A tryptophan in a loop of the target, a phosphoribulokinase/uridine kinase domain-containing protein, lies where two loops of a 113-residue nanobody meet its surface. Every structure and outcome here comes from prediction, with nothing measured.

Target sequence: MSQVHRSVSTWQQPTPPAGSSARTALLAQVADRVLALGGHRLRIAVDGFTASGKTSFGHELAERIAAAGRPVLRASLDDFKKPWKDRHRYDRESGAGYYRNAFDYRAVTELLLEPAGPRGSGECVLCGIDPLTQIDHSAVITAAAPDAVLVVDGVFAFRPEINEHWDLRIWLEVDAELSVRRGAERDQDWAGSAAESIHRDRYLVAERVYLAEVDPRGLAEIVIDNSVFDQPRLLA

Starting nanobody: QVQLVESGGGLVQPGRSLRLSCAASGYNLNKMITAWYRQAPGKQRELVASINVVDRTDYADSVKGRFTISRDNGKNTVYLQMNSLKPEDTAVYYCNVEELPYWGQGTQVTVSS

Backbone model:
């Protein structure tokens, strides 16, 4: 039985409990499309607005692929942000600044995507900097078997800096107001009273820049309406 | 409303010590990383020290061995103990909660004879 190799990051949501039969059937359909791409290493991106369910979907998809006999590596782009101690050097508090400056795409490419690719070493880092503890885990290596599937969730995953590496792009569609409401509720513990303003004024603003510059929905091979967890709908 | 209030600054002679405090209301400082920054006139703001949620600390090279950051969760306060102060430590010192827009107004430290 194949397993899912997870990141050492403490910034992770748990795998959700089993969903409805409709959700299970949709996950099976998506997993089949991944497996149909071939038996070589594959790199799958799960993108969407903050709080669109990317992490849950990524975990569920990874477990389904592993149950089909493929080893899976599981990572999140949230674990490849620039160190917070350097934030005074860049604007990452505004929405536009967050979009342009928060993530270390060189680290994503060199430590994760290239090693997990067809010509890669297989020596992958699944967590660069833990966003909560700020501990650097870039020396922790996970080996990608020749048939491994990498499943990565994250905002801005289809940016030109990294877009060429994906074998399949999944966009989870949730409208902006639902994204803000869910994100604010989720993040009360760490963000306190600033949770709603961070989601509305930083993250959603960043997402709108992303939509305008990249059109991620248009780049995705799979688009899923994830507005209701147990009633996901395949849109493309 | 979240407020961070720095205190403990002042004018001191070289070689003396100061203890800065960052007291928070409306936010629990044990939820994220708290950092001390400083800014001297005409210079860029620089990281001085940080303490994370599991009490791991980091320091700028210029203050290692002289400064100590600590947290008292019962008082919701983060401290910066500054020993062996030098004229180069003269700056306004600010505390901030990482990832969040929570900054204090700053406290002036002046080290001169």

Numbering is sequential along each chain, not by an antibody scheme. The tryptophan is target Trp190, touched by the binder's Met32 in CDR1 and Leu100 in CDR3. Each mutant is made from the current lead, initially the starting design, and compared with it.

Does Y27R/L100I/P101M weaken or strengthen predicted binding? It weakens it greatly. In the lead, binder Tyr27 in CDR1 hydrogen-bonds to the backbone of target Trp190, while Leu100 and Pro101 in CDR3 cover the target's Trp190, Ala191, Ala194 and Ile198. The edits may disturb this nonpolar patch, but the mutant has no reliable pose and no single edit can be blamed.

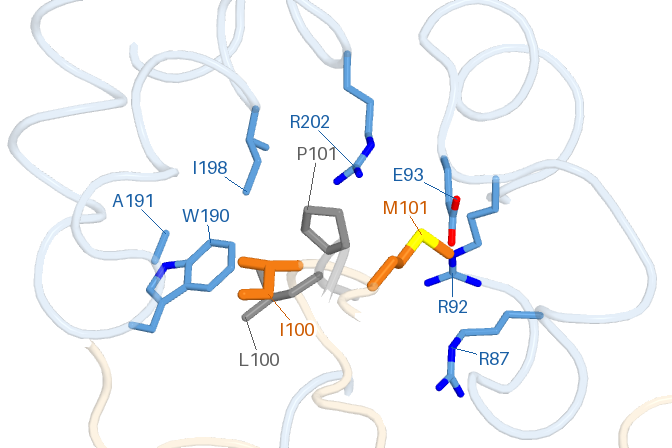
L100I/P101M near target Trp190, Ala191 and Ile198, with old side chains gray, new ones orange and target residues blue. Throughout, dashed lines are the polar contacts of just the one model drawn; the text follows the consensus of the predictions, so the two can differ.

Does Y27N/E98I/E99W gain or lose affinity? It is predicted to lose affinity. Besides replacing the binder's Tyr27, it removes two CDR3 glutamates that lie against target Trp84 and form salt bridges with target Arg87 and Arg92. Neither replacement can pair with those charges, though where the new side chains settle is uncertain.

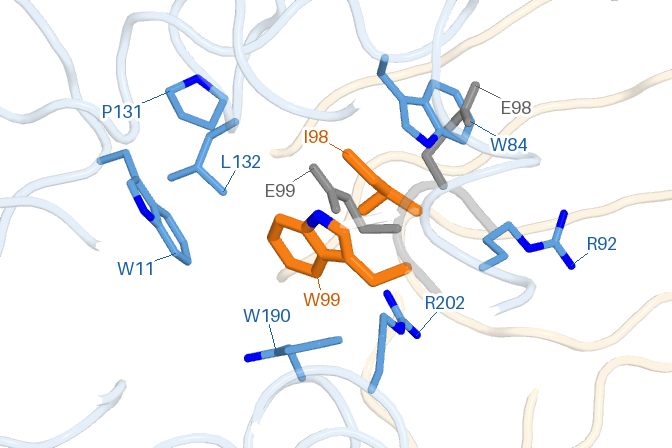
E98I/E99W among target Trp84, Arg92 and Arg202.

Is the L100F mutant predicted to bind less well than the current lead? Yes, weaker binding is predicted. Binder Leu100 fits among the target's Trp190, Ala191 and Ile198. Phenylalanine is also nonpolar, but its ring may be hard to accommodate in this particular design; no trustworthy pose is available to check.

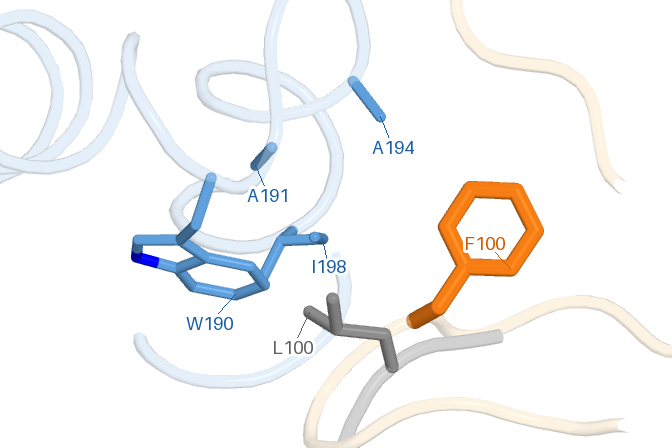
L100F beside target Trp190, Ala191, Ala194 and Ile198.

Should we expect Y27W/P101R to boost binding? No, expect a steep decline. The binder's ring beside target Trp190 and Ala191 grows, and its proline against target Ala194 becomes long and charged. Crowding or a looser CDR3 could contribute, but the mutant cannot be placed with confidence.

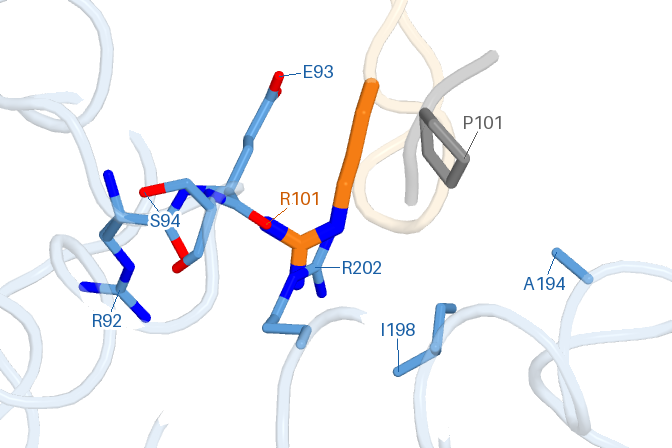
P101R, laid onto the earlier design's pose, near target Arg92, Ala194 and Ile198.

Does Y102E weaken or strengthen binding? It weakens it in the prediction. Binder Tyr102, in CDR3, rests on target Ala194 and hydrogen-bonds to the backbone there and at Ala191. The mutant's pose is unresolved, but charged glutamate offers neither a ring nor a hydroxyl donor, which plausibly explains the loss.

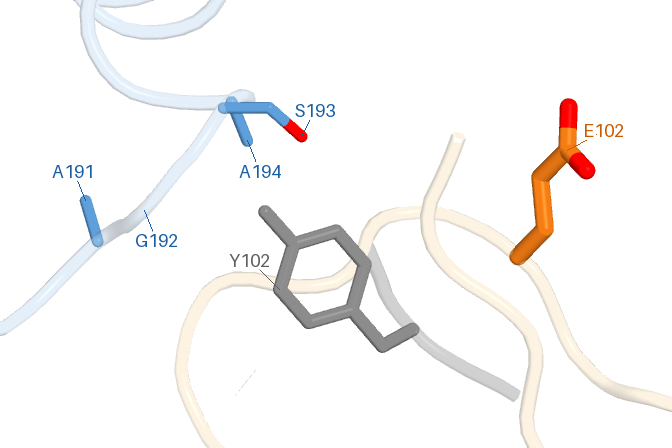
Y102E, laid onto the earlier design's pose, beside target Ala191 through Ala194.

Does M32F/R56K gain or lose affinity? It loses much of its predicted affinity. In the lead, binder Met32 touches target Trp190, and Arg56 in CDR2 leans on target Ile135. A rigid ring may fit less well than flexible methionine, but with two edits and no dependable structure, the cause stays open.

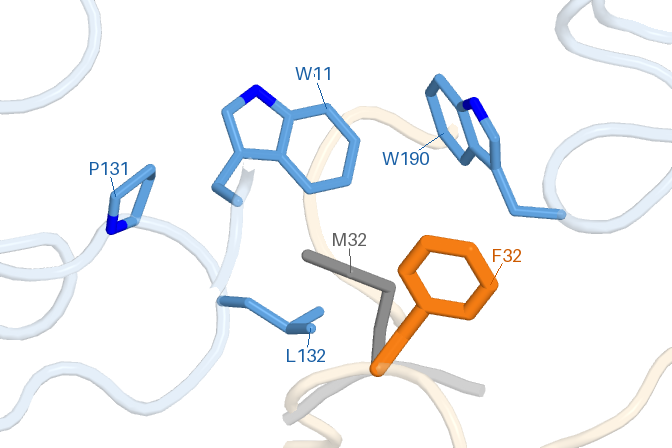
M32F near target Trp11, Leu132 and Trp190.

Is the I33V mutant expected to bind less well than the current lead? No, comparable binding is expected. This CDR1 residue trades contact with target Gln134 for contact with target Trp84, suggesting that a smaller nonpolar side chain is tolerated. The starting design remains the lead.

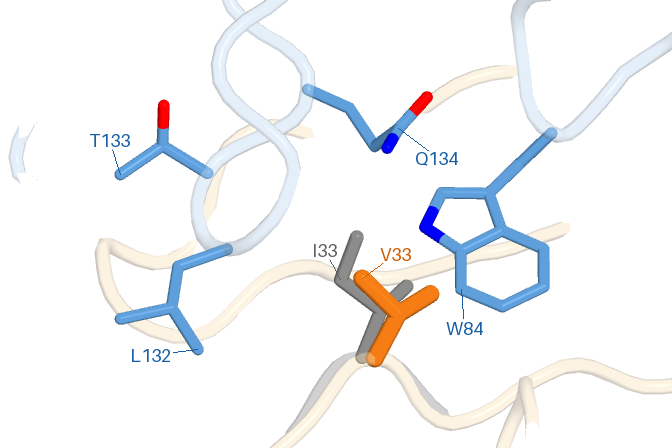
I33V between target Trp84 and Gln134.

Should we expect Y27V/M32R/N52S to boost binding? Yes, a boost is predicted, and this mutant becomes the current lead. Binder Arg32 keeps methionine's contact with target Trp190 and also reaches Trp11; arginine's flat, charged end generally suits aromatic rings. In CDR2, Ser52 retains the hydrogen bond to the backbone of target Thr133 and now sits against that residue. Binder Val27 gives up tyrosine's hydrogen bond and only grazes target Trp190 and Ala191.

Elsewhere, binder Ala35 and Ser50 meet target Trp84, while binder Glu98 loses its salt bridge to target Arg87. The gain belongs to the edits as a group.

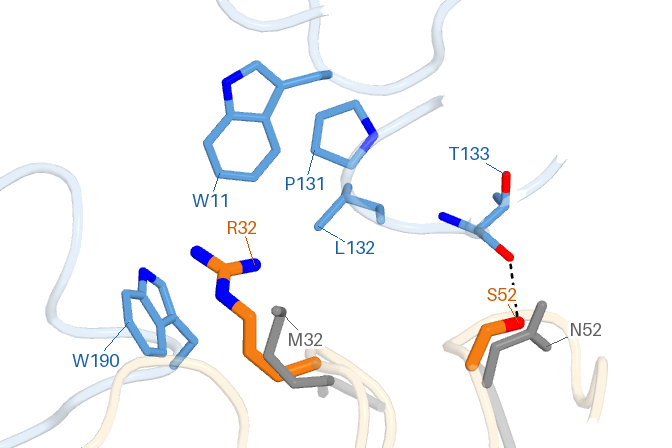
M32R/N52S with target Trp11, Thr133 and Trp190.

Does R32N/V54L/E98Y weaken or strengthen binding? It sharply weakens modelled binding. The lead uses Arg32 against target Trp11 and Trp190, Val54 in CDR2 against target Thr133, and Glu98 against target Trp84. Asparagine may be too short to span two tryptophans, though no convincing pose emerges to show this.

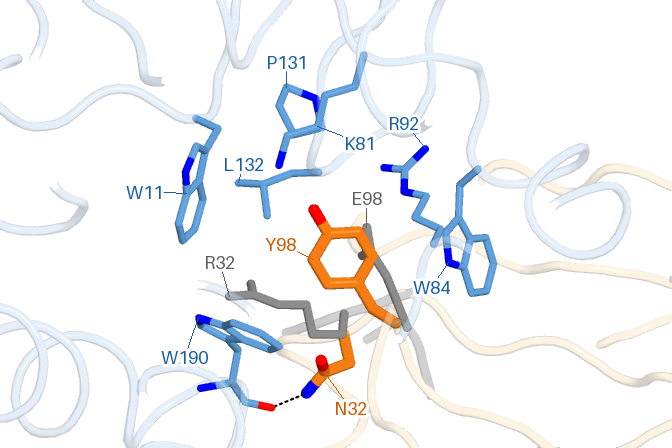
R32N/E98Y near target Trp11, Trp84 and Trp190.

Does R32I/A35F/V54Q gain or lose affinity? Its computed affinity falls a long way. Binder Arg32 is again removed, the small CDR1 alanine against target Trp84 becomes bulky, and the valine beside target Thr133 turns polar. Any of these could hurt, and the mutant's placement is uncertain.

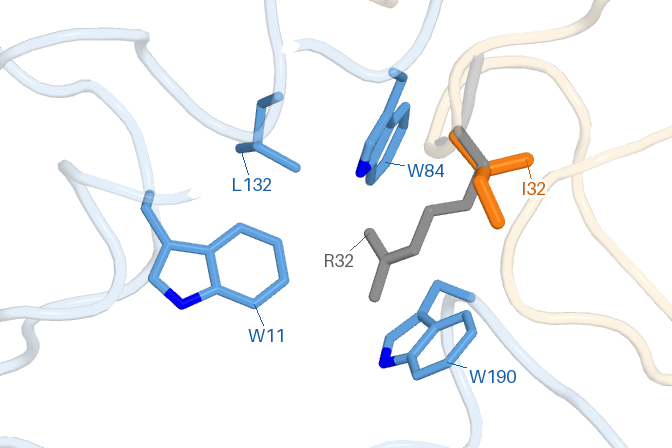
R32I near target Trp11, Leu132 and Trp190.

Is the I33E mutant predicted to bind less well than the current lead? Yes, far weaker binding is predicted. Binder Ile33 now touches target Trp84 and Gln134, whereas glutamate keeps only Trp84. Binder Ser50 also loses that tryptophan, and a new salt bridge from binder Glu99 to target Lys81 does not compensate. Since valine is tolerated in the starting design without touching Gln134, the likelier problem is a negative charge against an aromatic ring.

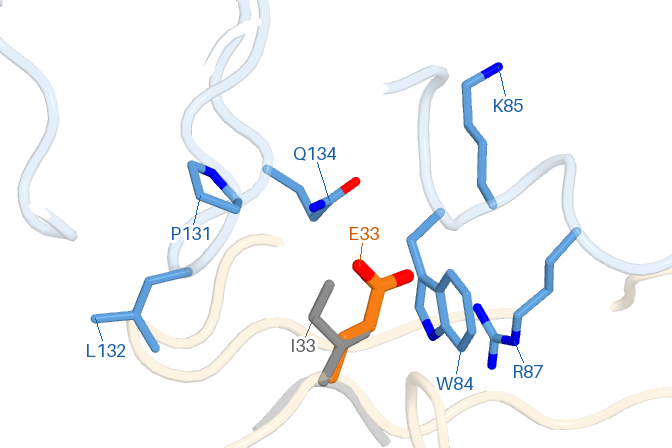
I33E beside target Trp84, Leu132 and Gln134.

Should we expect S52R/L100E to boost binding? No, expect a large decline. The binder's compact serine at target Thr133 becomes a long arginine, and its leucine against target Trp190 and Ala191 becomes an acid. Crowding and burial of charge are both plausible, but remain guesses without a reliable pose.

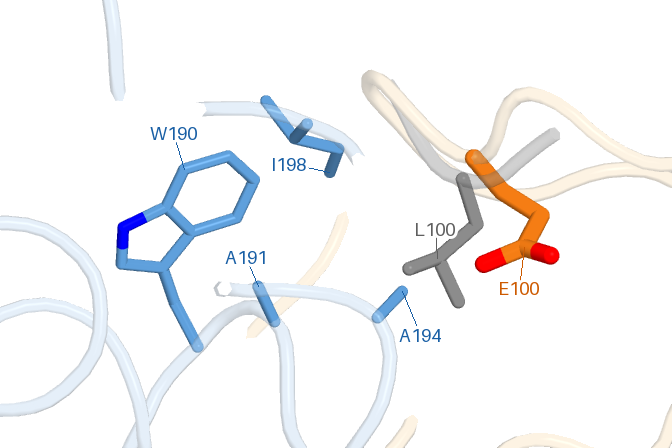
L100E beside target Trp190, Ala191, Ala194 and Ile198.

Does R56K/L100F weaken or strengthen binding? It greatly strengthens predicted binding, and both edits join the current lead. Binder Lys56 keeps arginine's contact with target Ile135 and adds Gln134. Binder Phe100 lies against target Trp190 and Ala194, where leucine meets Trp190 and Ala191. The binder's Val27 and Val97 also close in on that tryptophan, and its Arg32 gains a salt bridge to target Asp187.

Ring-against-ring packing may help, yet L100F alone fares worse in the starting design, as does R56K paired with M32F. Their value seems to depend on each other or on the edits already adopted.

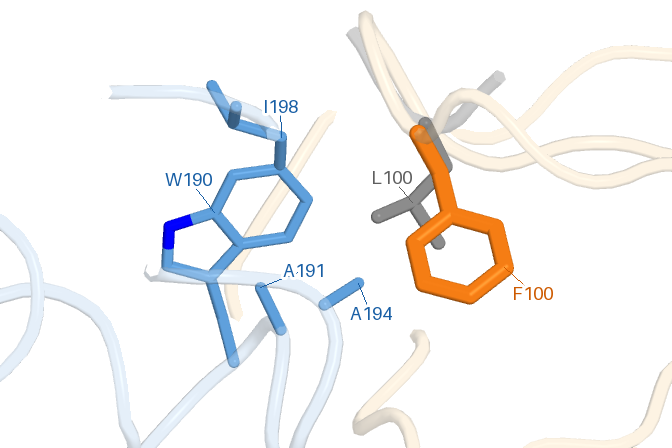
L100F with target Trp190, Ala191, Ala194 and Ile198.

Does E99I gain or lose affinity? It gains predicted affinity and is carried forward. Binder Glu99 forms a salt bridge with target Arg92 and hydrogen bonds with target Arg202 and Tyr203. Isoleucine instead nestles among all three, along with target Trp84, Asp91 and Ile198. Despite the charges around this pocket, its rings and arginine stems apparently favor a nonpolar occupant. Binder Lys56 also gains a hydrogen bond to the backbone of target Gln134.

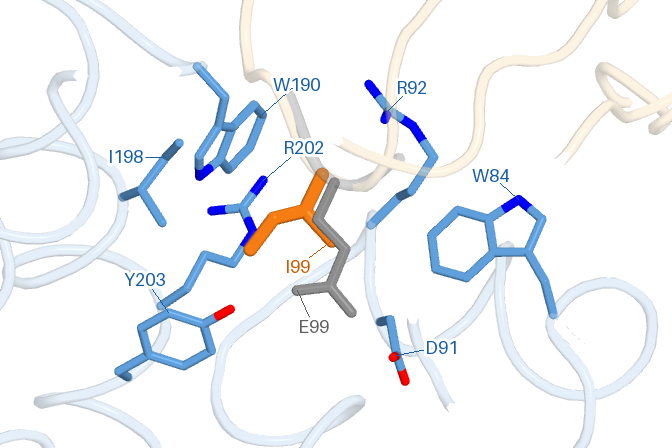
E99I among target Trp84, Asp91, Arg92, Ile198, Arg202 and Tyr203.

Is the N96Q/P101K mutant expected to bind less well than the current lead? Yes, much weaker binding is expected. In the lead's CDR3, Asn96 touches target Arg92, and Pro101 rests on target Ala194 and Ile198. Losing proline's rigidity may unsettle the loop, but that edit is not isolated and the mutant's pose is unclear.

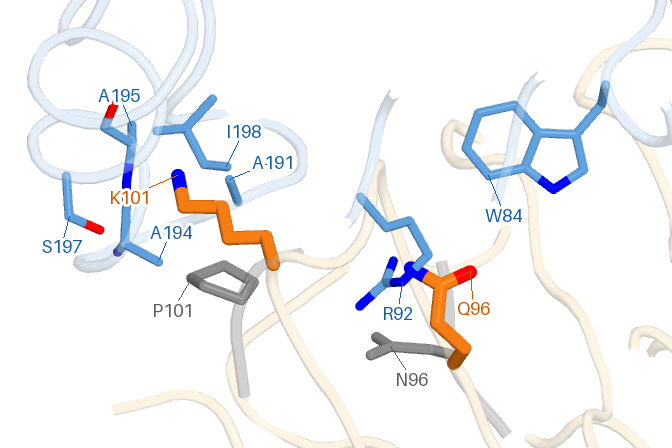
N96Q/P101K, laid onto the earlier design's pose, near target Arg92, Ala194 and Ile198.

Should we expect V27Y/I33P/I99E to boost binding? No, expect a sharp decline. Binder Tyr27 adds contact with target Ala191, and binder Pro33 with target Leu132. The restored Glu99 exchanges isoleucine's broad packing for salt bridges to target Lys81, Arg92 and Arg202, while binder Arg32 loses its bridge to target Asp187. Lost packing or a proline-strained CDR1 may outweigh the additions; the contacts alone do not settle it.

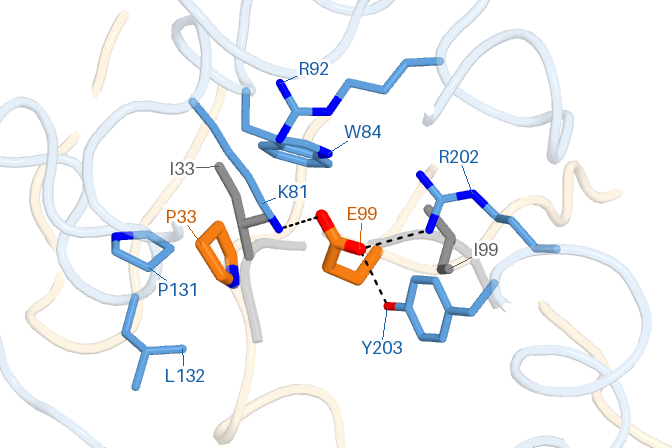
I33P/I99E with target Lys81, Trp84, Arg92, Leu132 and Arg202.

The best design overall carries Y27V/M32R/N52S/R56K/E99I/L100F. It is predicted to bind far better than the start, with a confidently modelled interface.

Final sequence: QVQLVESGGGLVQPGRSLRLSCAASGVNLNKRITAWYRQAPGKQRELVASISVVDKTDYADSVKGRFTISRDNGKNTVYLQMNSLKPEDTAVYYCNVEIFPYWGQGTQVTVSS

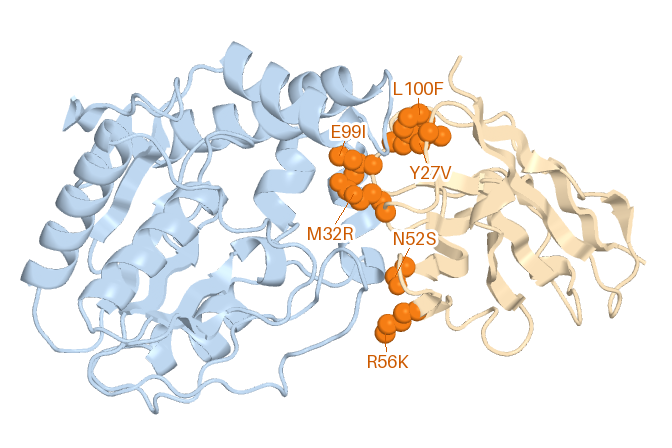
The whole final complex, with the target pale blue, the binder pale orange and side chains that differ from the start as orange spheres.

The predictions favor a binder that surrounds target Trp190 and fills the pocket beside target Trp84. The clearest single preference is for nonpolar isoleucine over glutamate at binder position 99. In combination, they also favor a long arginine at 32 reaching target Trp11, Trp190 and Asp187, a valine at 27, and a phenylalanine at 100, whose benefit depends on the other edits. Along the target's Thr133 to Ile135 loop, the favored design has a small hydrogen-bonding serine at 52 and a lysine at 56. Binder position 33 suits a branched nonpolar side chain.

The predictions argue against glutamate at binder position 33 and, in the starting design, in place of Tyr102. Less certainly, since these edits never come alone, they discourage replacing the binder's Pro101, Glu98 or Arg32, adding bulk at 35 or 52, and putting an acid at 100.